The target is a CRM domain-containing protein from Betaproteobacteria.

Target sequence: MLQLSSAQRSELRAQAHNLNPVVSIAENGLTEAVLKEIDLNLRAHQLIKIRVYGDSRENRIAFYEQICAQLDAAPVQHIGKLLVVFRPAPIEKAAAEAKKSQNSRRPASEPRKTKRAHQG

Starting minibinder sequence: SLEPDIAFFDEVTDLDALDGFFERIEEIMKRYGAEKLSPKYIEAFERAKKVYKEWMKVKKEGKDKKLEERLEIELEEALMYFTILFVEFIEANQ

Backbone model:
């Protein structure tokens, strides 16, 4: 389980406020498939919001602990049925993502070809 | 220190029993001077309490599950928004 400083938590809490949940935990609970989905979303976004359906407070607490322990993630905030989880990218992966983000930004600002037809 | 007061906002796991949460907030307000709070912090706090009351009423009656879920989401959003404002206030008034 990753630990956060007070300053890190404050920044993450503010960033998370406007997020929509990207993963739901439904009646089948925290299955291997749901854990894999959470892991993939943490890889892609680092900071995510998860909604847990059902009325069991004990289940929500248990799921939160299991997610953070198994995925080596940090708890940020638990309000009602919402779980906010953070996992920073690995150092090598963070460097690759920073490089990729720079490249994506330049093509977006230079629209020489309109290849949007492949989505239509 | 500030960390115990701030950490309190990160674990509001039981929305059914927020009276203790609201009492704790009022104690923190007194500690940092309630008269120093701007109207937006007070409005956010009162909104969270208003939504909580409405949600508890709808939940107790048990007649409208869609409204109950909508109010629960609204309460969660109101609490998250309030926690941002209140932590900002506490940190600014060290």
């Amino acid at each position: 389980m990753l630990q956060l400083s007070s300053a890190q938590r404050s920044e993450l809490r503010a960033q998370a406020h406007n997020l929509n949940p990207v993963v739901s935990i439904a009646e089948n609970g925290l299955t291997e498939a749901v854990l894999k989905e959470i892991d993939l979303n943490l890889r892609a976004h680092q900071l995510i919001k998860i909604r847990v359906y059902g009325d069991s407070r004990e289940n929500r607490i248990a799921f939160y602990e299991q997610i953070c322990a198994q995925l080596d993630a940090a708890p940020v905030q638990h309000i009602g049925k919402l779980l906010v989880v953070f996992r920073p990218a690995p150092i090598e992966k963070a460097a690759a993502e920073a490089k990729k983000s720079q490249n994506s930004r330049r093509p977006a600002s230079e629209p020489r070809k309109t290849k949007r037809a492949h989505q239509g | 220190s500030l960390e115990p007061d701030i950490a309190f906002f990160d674990e509001v796991t039981d929305l059914d029993a927020l009276d203790g949460f609201f009492e704790r907030i009022e104690e923190i307000m007194k500690r940092y001077g309630a008269e120093k709070l701007s109207p937006k912090y007070i409005e956010a706090f009162e909104r969270a309490k208003k939504v909580y009351k409405e949600w508890m009423k709808v939940k107790k009656e048990g007649k409208d599950k869609k409204l109950e879920e909508r109010l629960e989401i609204e309460l969660e959003e109101a609490l998250m928004y309030f926690t941002i404002l209140f932590v900002e206030f506490i940190e600014a008034n060290q």

Every structure and binding effect described here is computed, not measured.

## Mutant 1: Leu15→Tyr

The binder's Leu15 sits in a loop against target Gly80. Were the binder to carry Leu15→Tyr, how would it fare against the starting design, our first incumbent?

It is predicted to fare worse. Tyr15 still rests on target Gly80, and binder Glu76 adds a contact with target Lys81. These contacts do not explain the decline.

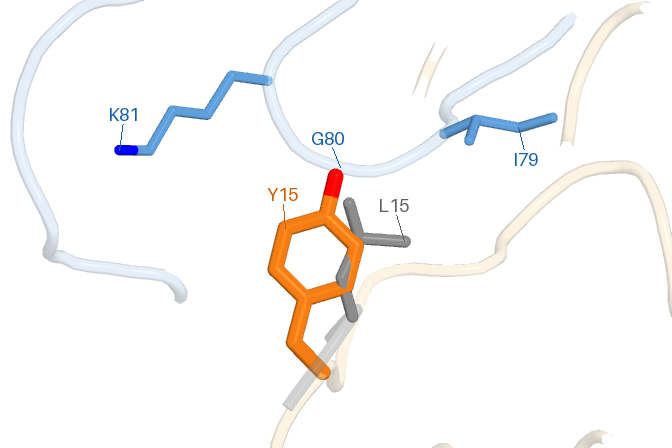
Leu15→Tyr beside target Ile79, Gly80 and Lys81, with the old side chain gray, the new one orange and target residues blue. Dashes in these pictures mark polar contacts in a single prediction; the text counts only contacts that most of the models share.

## Mutant 2: Glu76→Pro + Glu91→Asn

In binder helix 4, Glu76 forms a salt bridge with target Arg51, hydrogen-bonds to the target's Lys81 backbone and touches its Ile79 and Leu82. Binder Glu91 hydrogen-bonds to target Ser10. Where does this double mutant stand?

It is predicted to fall far behind the incumbent, with no reliable bound arrangement. Proline removes the charge and may distort the helix, though the two mutations cannot be judged separately.

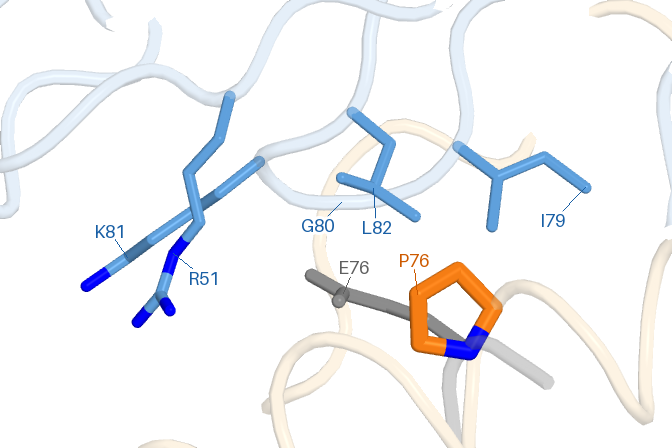
Glu76→Pro with target Arg51, Ile79, Lys81 and Leu82.

## Mutant 3: Glu72→Arg + Glu76→Ile

Binder Glu72, one helical turn from Glu76, shares its pairing with target Arg51 and also pairs with target Lys81. Which binds more tightly, this mutant or the incumbent?

The incumbent does, by a wide predicted margin. The mutant cannot be placed on the target with confidence. Removing two negative charges and adding a positive one probably suits this basic patch poorly.

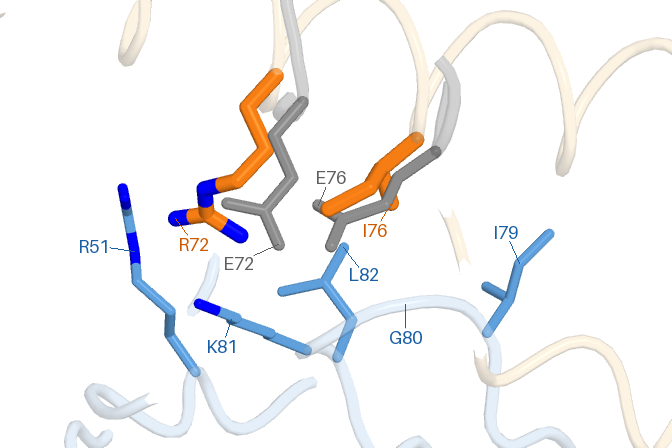
Glu72→Arg + Glu76→Ile with target Arg51, Lys81 and their neighbors.

## Mutant 4: Glu76→Phe

Here only binder Glu76, the partner of target Arg51 and the Lys81 backbone, changes. How well does the binder bind afterward?

Far less well, the prediction says, and again no dependable complex emerges. Phenylalanine offers neither a salt bridge nor a side-chain hydrogen bond, suggesting that these polar links matter.

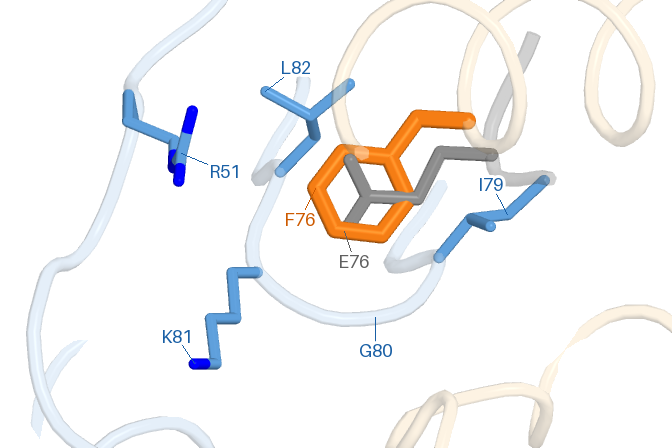
Glu76→Phe with target Arg51, Ile79, Lys81 and Leu82.

## Mutant 5: Ile84→Val

Farther along binder helix 4, Ile84 lies against Ala14 and His17 in a target helix. Is Ile84→Val worth pursuing?

Yes, it is predicted to bind better and becomes the incumbent. Valine keeps both contacts and adds target Arg13, while binder Met80 reaches target Leu82. The smaller side chain may let the helices settle closer together.

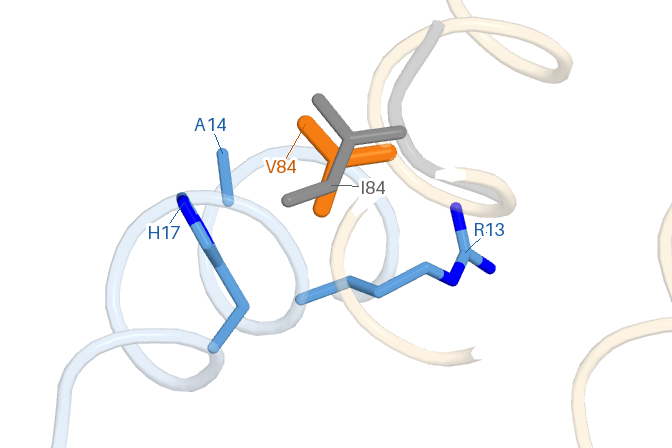
Ile84→Val with target Arg13, Ala14 and His17.

## Mutant 6: Met80→Phe + Glu88→Gln

In binder helix 4, Met80 touches target His17, Lys49, Ile79 and Leu82, while binder Glu88 has no lasting partner. Would these mutations disrupt binding?

No, predicted binding improves, and both carry forward. Phe80 contacts target Arg13, Ala16, His17, Lys49, Gln77, Ile79 and Val84, whereas binder Gln88 only grazes target Ala14. Binder Asp10 gains a backbone hydrogen bond with target Gln77. The ring plausibly fills the space between the target's helix and strands, although neither mutation is tested alone.

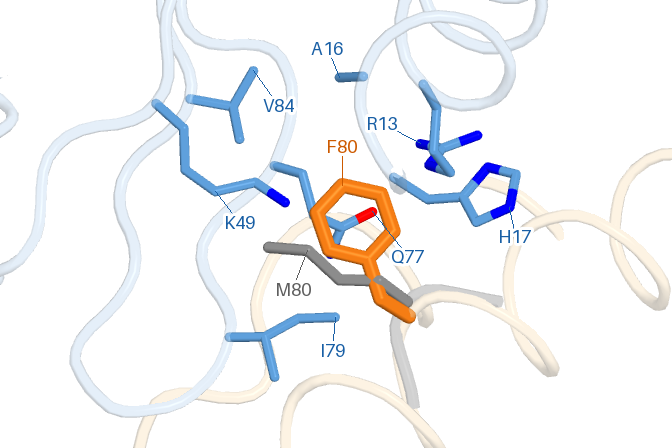
Met80→Phe with target residues including His17, Lys49, Gln77 and Ile79.

## Mutant 7: Glu11→Tyr + Tyr41→Gln

The binder's loop residue Glu11 leans on target His78, and Tyr41 in binder helix 3 makes no stable target contact. Were the binder to carry both mutations, how would it fare?

It is expected to fare better, and this becomes the incumbent. Tyr11 touches target Tyr64 as well as His78, while binder Gln41 stays unengaged. Nearby contacts shift, with target Gln77 trading a hydrogen bond with binder Asp10 for one with binder Thr83. Aromatic packing may help, but the gain belongs to the pair.

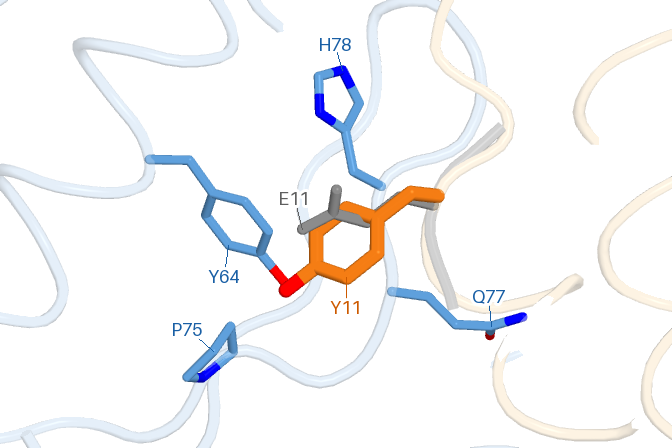
Glu11→Tyr with target Tyr64, Pro75, Gln77 and His78.

## Mutant 8: Ile73→Glu + Glu76→Tyr

In binder helix 4, Ile73 brushes target Arg51 and Glu76 forms a salt bridge with it. Where does this mutant stand relative to the incumbent?

Its predicted binding is weaker. Glu73 takes over the salt bridge, and Tyr76 lies along target residues 79 to 82, keeping the hydrogen bond to the Lys81 backbone. However, binder Glu72 loses its pairing with target Lys81. Relocating the acid seems to compensate only partly.

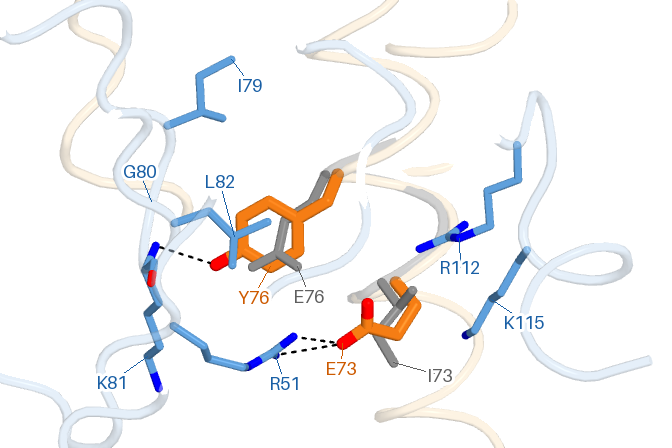
Ile73→Glu + Glu76→Tyr with target residues including Arg51 and Lys81, the old binder overlaid on the new pose.

## Mutant 9: Asp10→His + Thr13→Tyr

Asp10 in binder helix 1 forms salt bridges with target Arg9 and Arg13 and pairs backbones with target His78. The binder's loop residue Thr13 hydrogen-bonds to target Arg57 and contacts Arg60 and His78. Which binds more tightly, mutant or incumbent?

The prediction favors the incumbent. His10 replaces the salt bridges with hydrogen bonds, and Tyr13 reaches target Ile61 but loses the hydrogen bond to Arg57. These losses probably outweigh a new salt bridge between binder Asp14 and target Arg57.

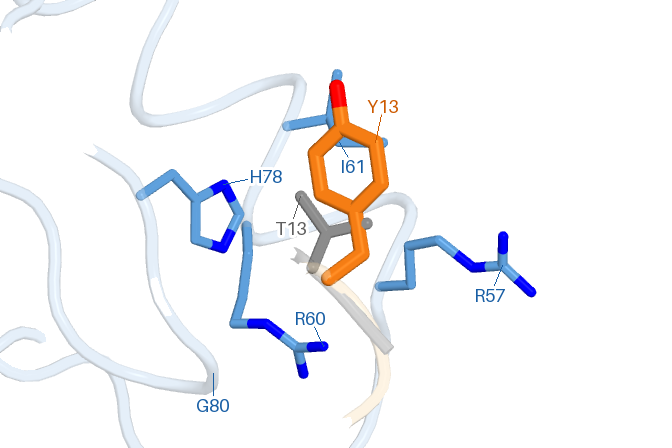
Thr13→Tyr with target Arg57, Arg60, Ile61 and His78.

## Mutant 10: Phe9→Leu

Phe9 in binder helix 1 makes a backbone hydrogen bond with target Gln77. After Phe9→Leu, how well does the binder bind?

Better than before in the prediction, so the mutation is kept. Leu9 only skims target Ile79. Binder Ile73 and Glu76 gain packing against target Arg51 and Gly80 respectively, while target Gln77 loses its hydrogen bonds with binder positions 9 and 83. The contacts give no clear reason for the gain.

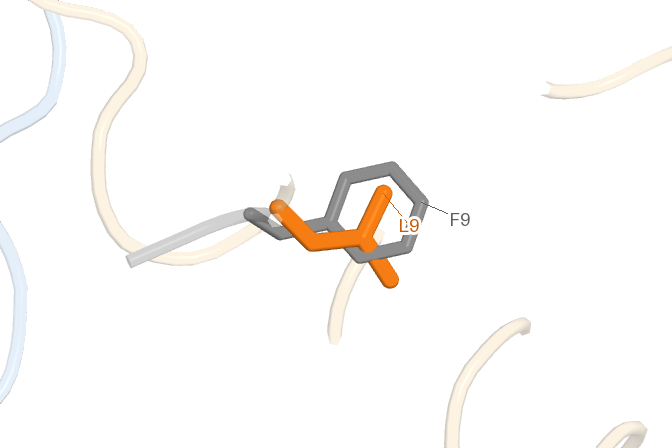
Phe9→Leu, with no target residue near enough to be drawn.

## Mutant 11: Asp14→Ser

The binder's loop residue Asp14 just reaches target Arg57. Is Asp14→Ser worth pursuing?

Not for predicted binding, which is about unchanged, so the incumbent stays. Ser14 grazes target Arg57 and Arg60, and binder Asp10 adds packing against target Arg13. The lost charge apparently contributes little.

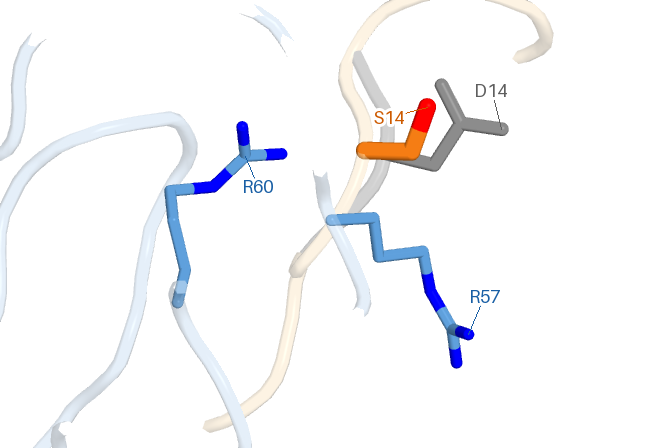
Asp14→Ser with target Arg57 and Arg60.

## Mutant 12: Tyr81→Thr

Tyr81 in binder helix 4 rests against target His17. Would Tyr81→Thr disrupt binding?

No, modelled binding looks undisturbed, though the mutation is not kept. Threonine scarcely reaches His17, and binder Asp10 adds packing against target Arg13. The aromatic ring seems dispensable.

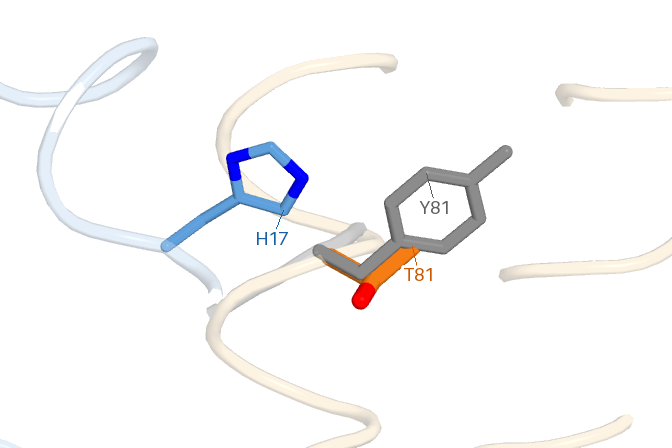
Tyr81→Thr with target His17.

## Mutant 13: Tyr81→Lys

Were the binder to carry a lysine where Tyr81 meets target His17, how would it fare?

It is predicted to be on par with the incumbent, which remains. The lysine makes only glancing contact with His17, suggesting a peripheral position that tolerates positive charge.

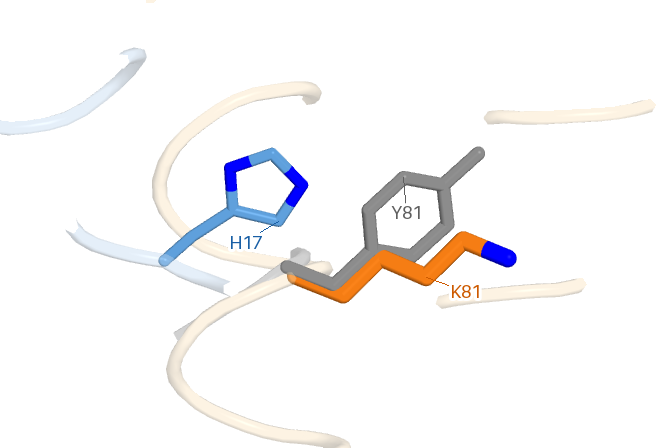
Tyr81→Lys with target His17.

## Mutant 14: Leu15→Phe

Binder Leu15 still rests on target Gly80. Where does Leu15→Phe stand?

It is level with the incumbent in predicted binding and is not adopted. Phe15 touches target Ile79 and Gly80, while binder Ile73 loses its packing with target Arg51. Since this ring is tolerated, bulk alone may not explain the tyrosine result, although that comes from an earlier background.

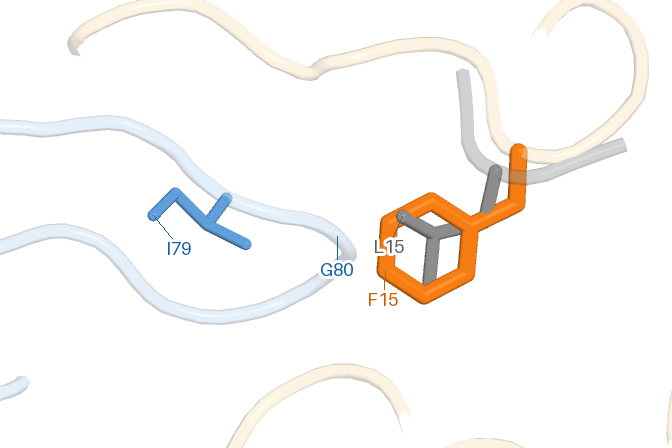
Leu15→Phe with target Ile79 and Gly80.

## Mutant 15: Leu79→Tyr + Phe80→Asp

In binder helix 4, Leu79 touches target Ile79, and Phe80 spans target His17, Lys49, Gln77, Ile79, Leu82 and Val84. Which binds more tightly, this mutant or the incumbent?

The incumbent is predicted to. Tyr79 keeps its contact, but Asp80 meets only target His17, with a hydrogen bond. Binder Tyr11, Val12 and Thr13 also lose some packing, though Asp10 gains contacts. A small charged group likely suits this largely nonpolar site poorly, but the tyrosine may share the blame.

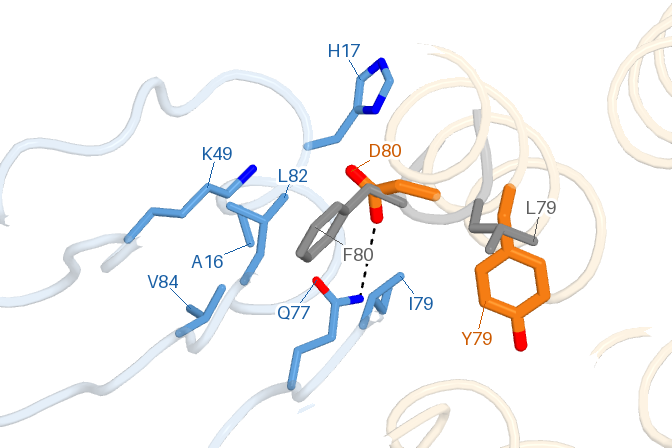
Leu79→Tyr + Phe80→Asp with target residues including His17, Lys49, Ile79 and Leu82.

## Mutant 16: Glu74→Thr

Glu74 in binder helix 4 has no consistent target partner. After Glu74→Thr, how well does the binder bind?

About as well as before by computation, so the incumbent holds. Thr74 is equally unengaged, which probably explains the result. Elsewhere, binder Thr83 regains its hydrogen bond to target Gln77, while binder Tyr11 and Glu76 lose some packing.

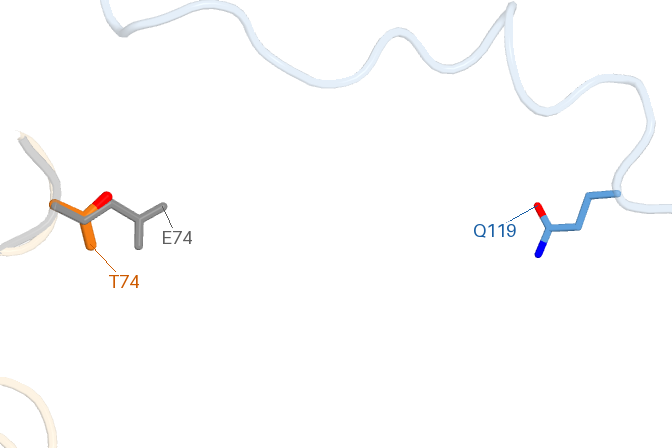
Glu74→Thr with target Gln119.

## Mutant 17: Arg47→Asn + Tyr81→Ser

Arg47 in binder helix 3 makes no persistent target contact, and binder Tyr81 leans on target His17. Is this pair worth pursuing?

Not for binding, which is predicted to stay about the same. Asn47 finds no partner, Ser81 only brushes target His17, and binder Ile73 loses packing with target Arg51. Binder position 81 again appears permissive.

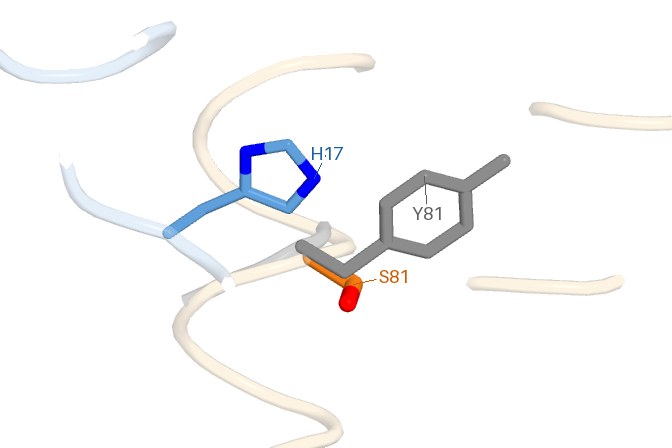
Tyr81→Ser with target His17.

## What this target wants

The best design is mutant 10, predicted to bind far better than the start, with a confidently modelled interface. It carries Phe9→Leu + Glu11→Tyr + Tyr41→Gln + Met80→Phe + Ile84→Val + Glu88→Gln.

Final sequence: SLEPDIAFLDYVTDLDALDGFFERIEEIMKRYGAEKLSPKQIEAFERAKKVYKEWMKVKKEGKDKKLEERLEIELEEALFYFTVLFVQFIEANQ

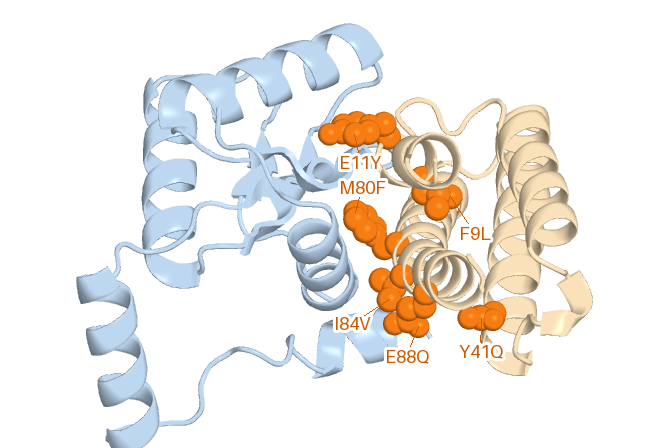
The final complex, with the target pale blue, the binder pale orange and side chains that differ from the start as orange spheres.

The predictions favor acids facing the target's basic patches: binder Asp10 toward target Arg9 and Arg13, and binder Glu72 and Glu76 toward target Lys81 and Arg51. Between these patches, they favor nonpolar packing, with a large ring at binder position 80 and a compact valine at 84. Leucine is preferred to phenylalanine at binder position 9.

In the favored design, binder residues 10 and 12 pair their backbones with the target around His78 and Gly80, supported by an aromatic residue at binder position 11 and a hydrogen-bonding threonine at 13. The evidence for binder positions 10, 11, 13, 72 and 80 comes only from paired mutations.

Binder positions 14, 74 and 81 tolerate the substitutions tried. The predictions argue against tyrosine at 15, against an acid in place of the ring at 80 and, most strongly, against giving up the binder's Glu76.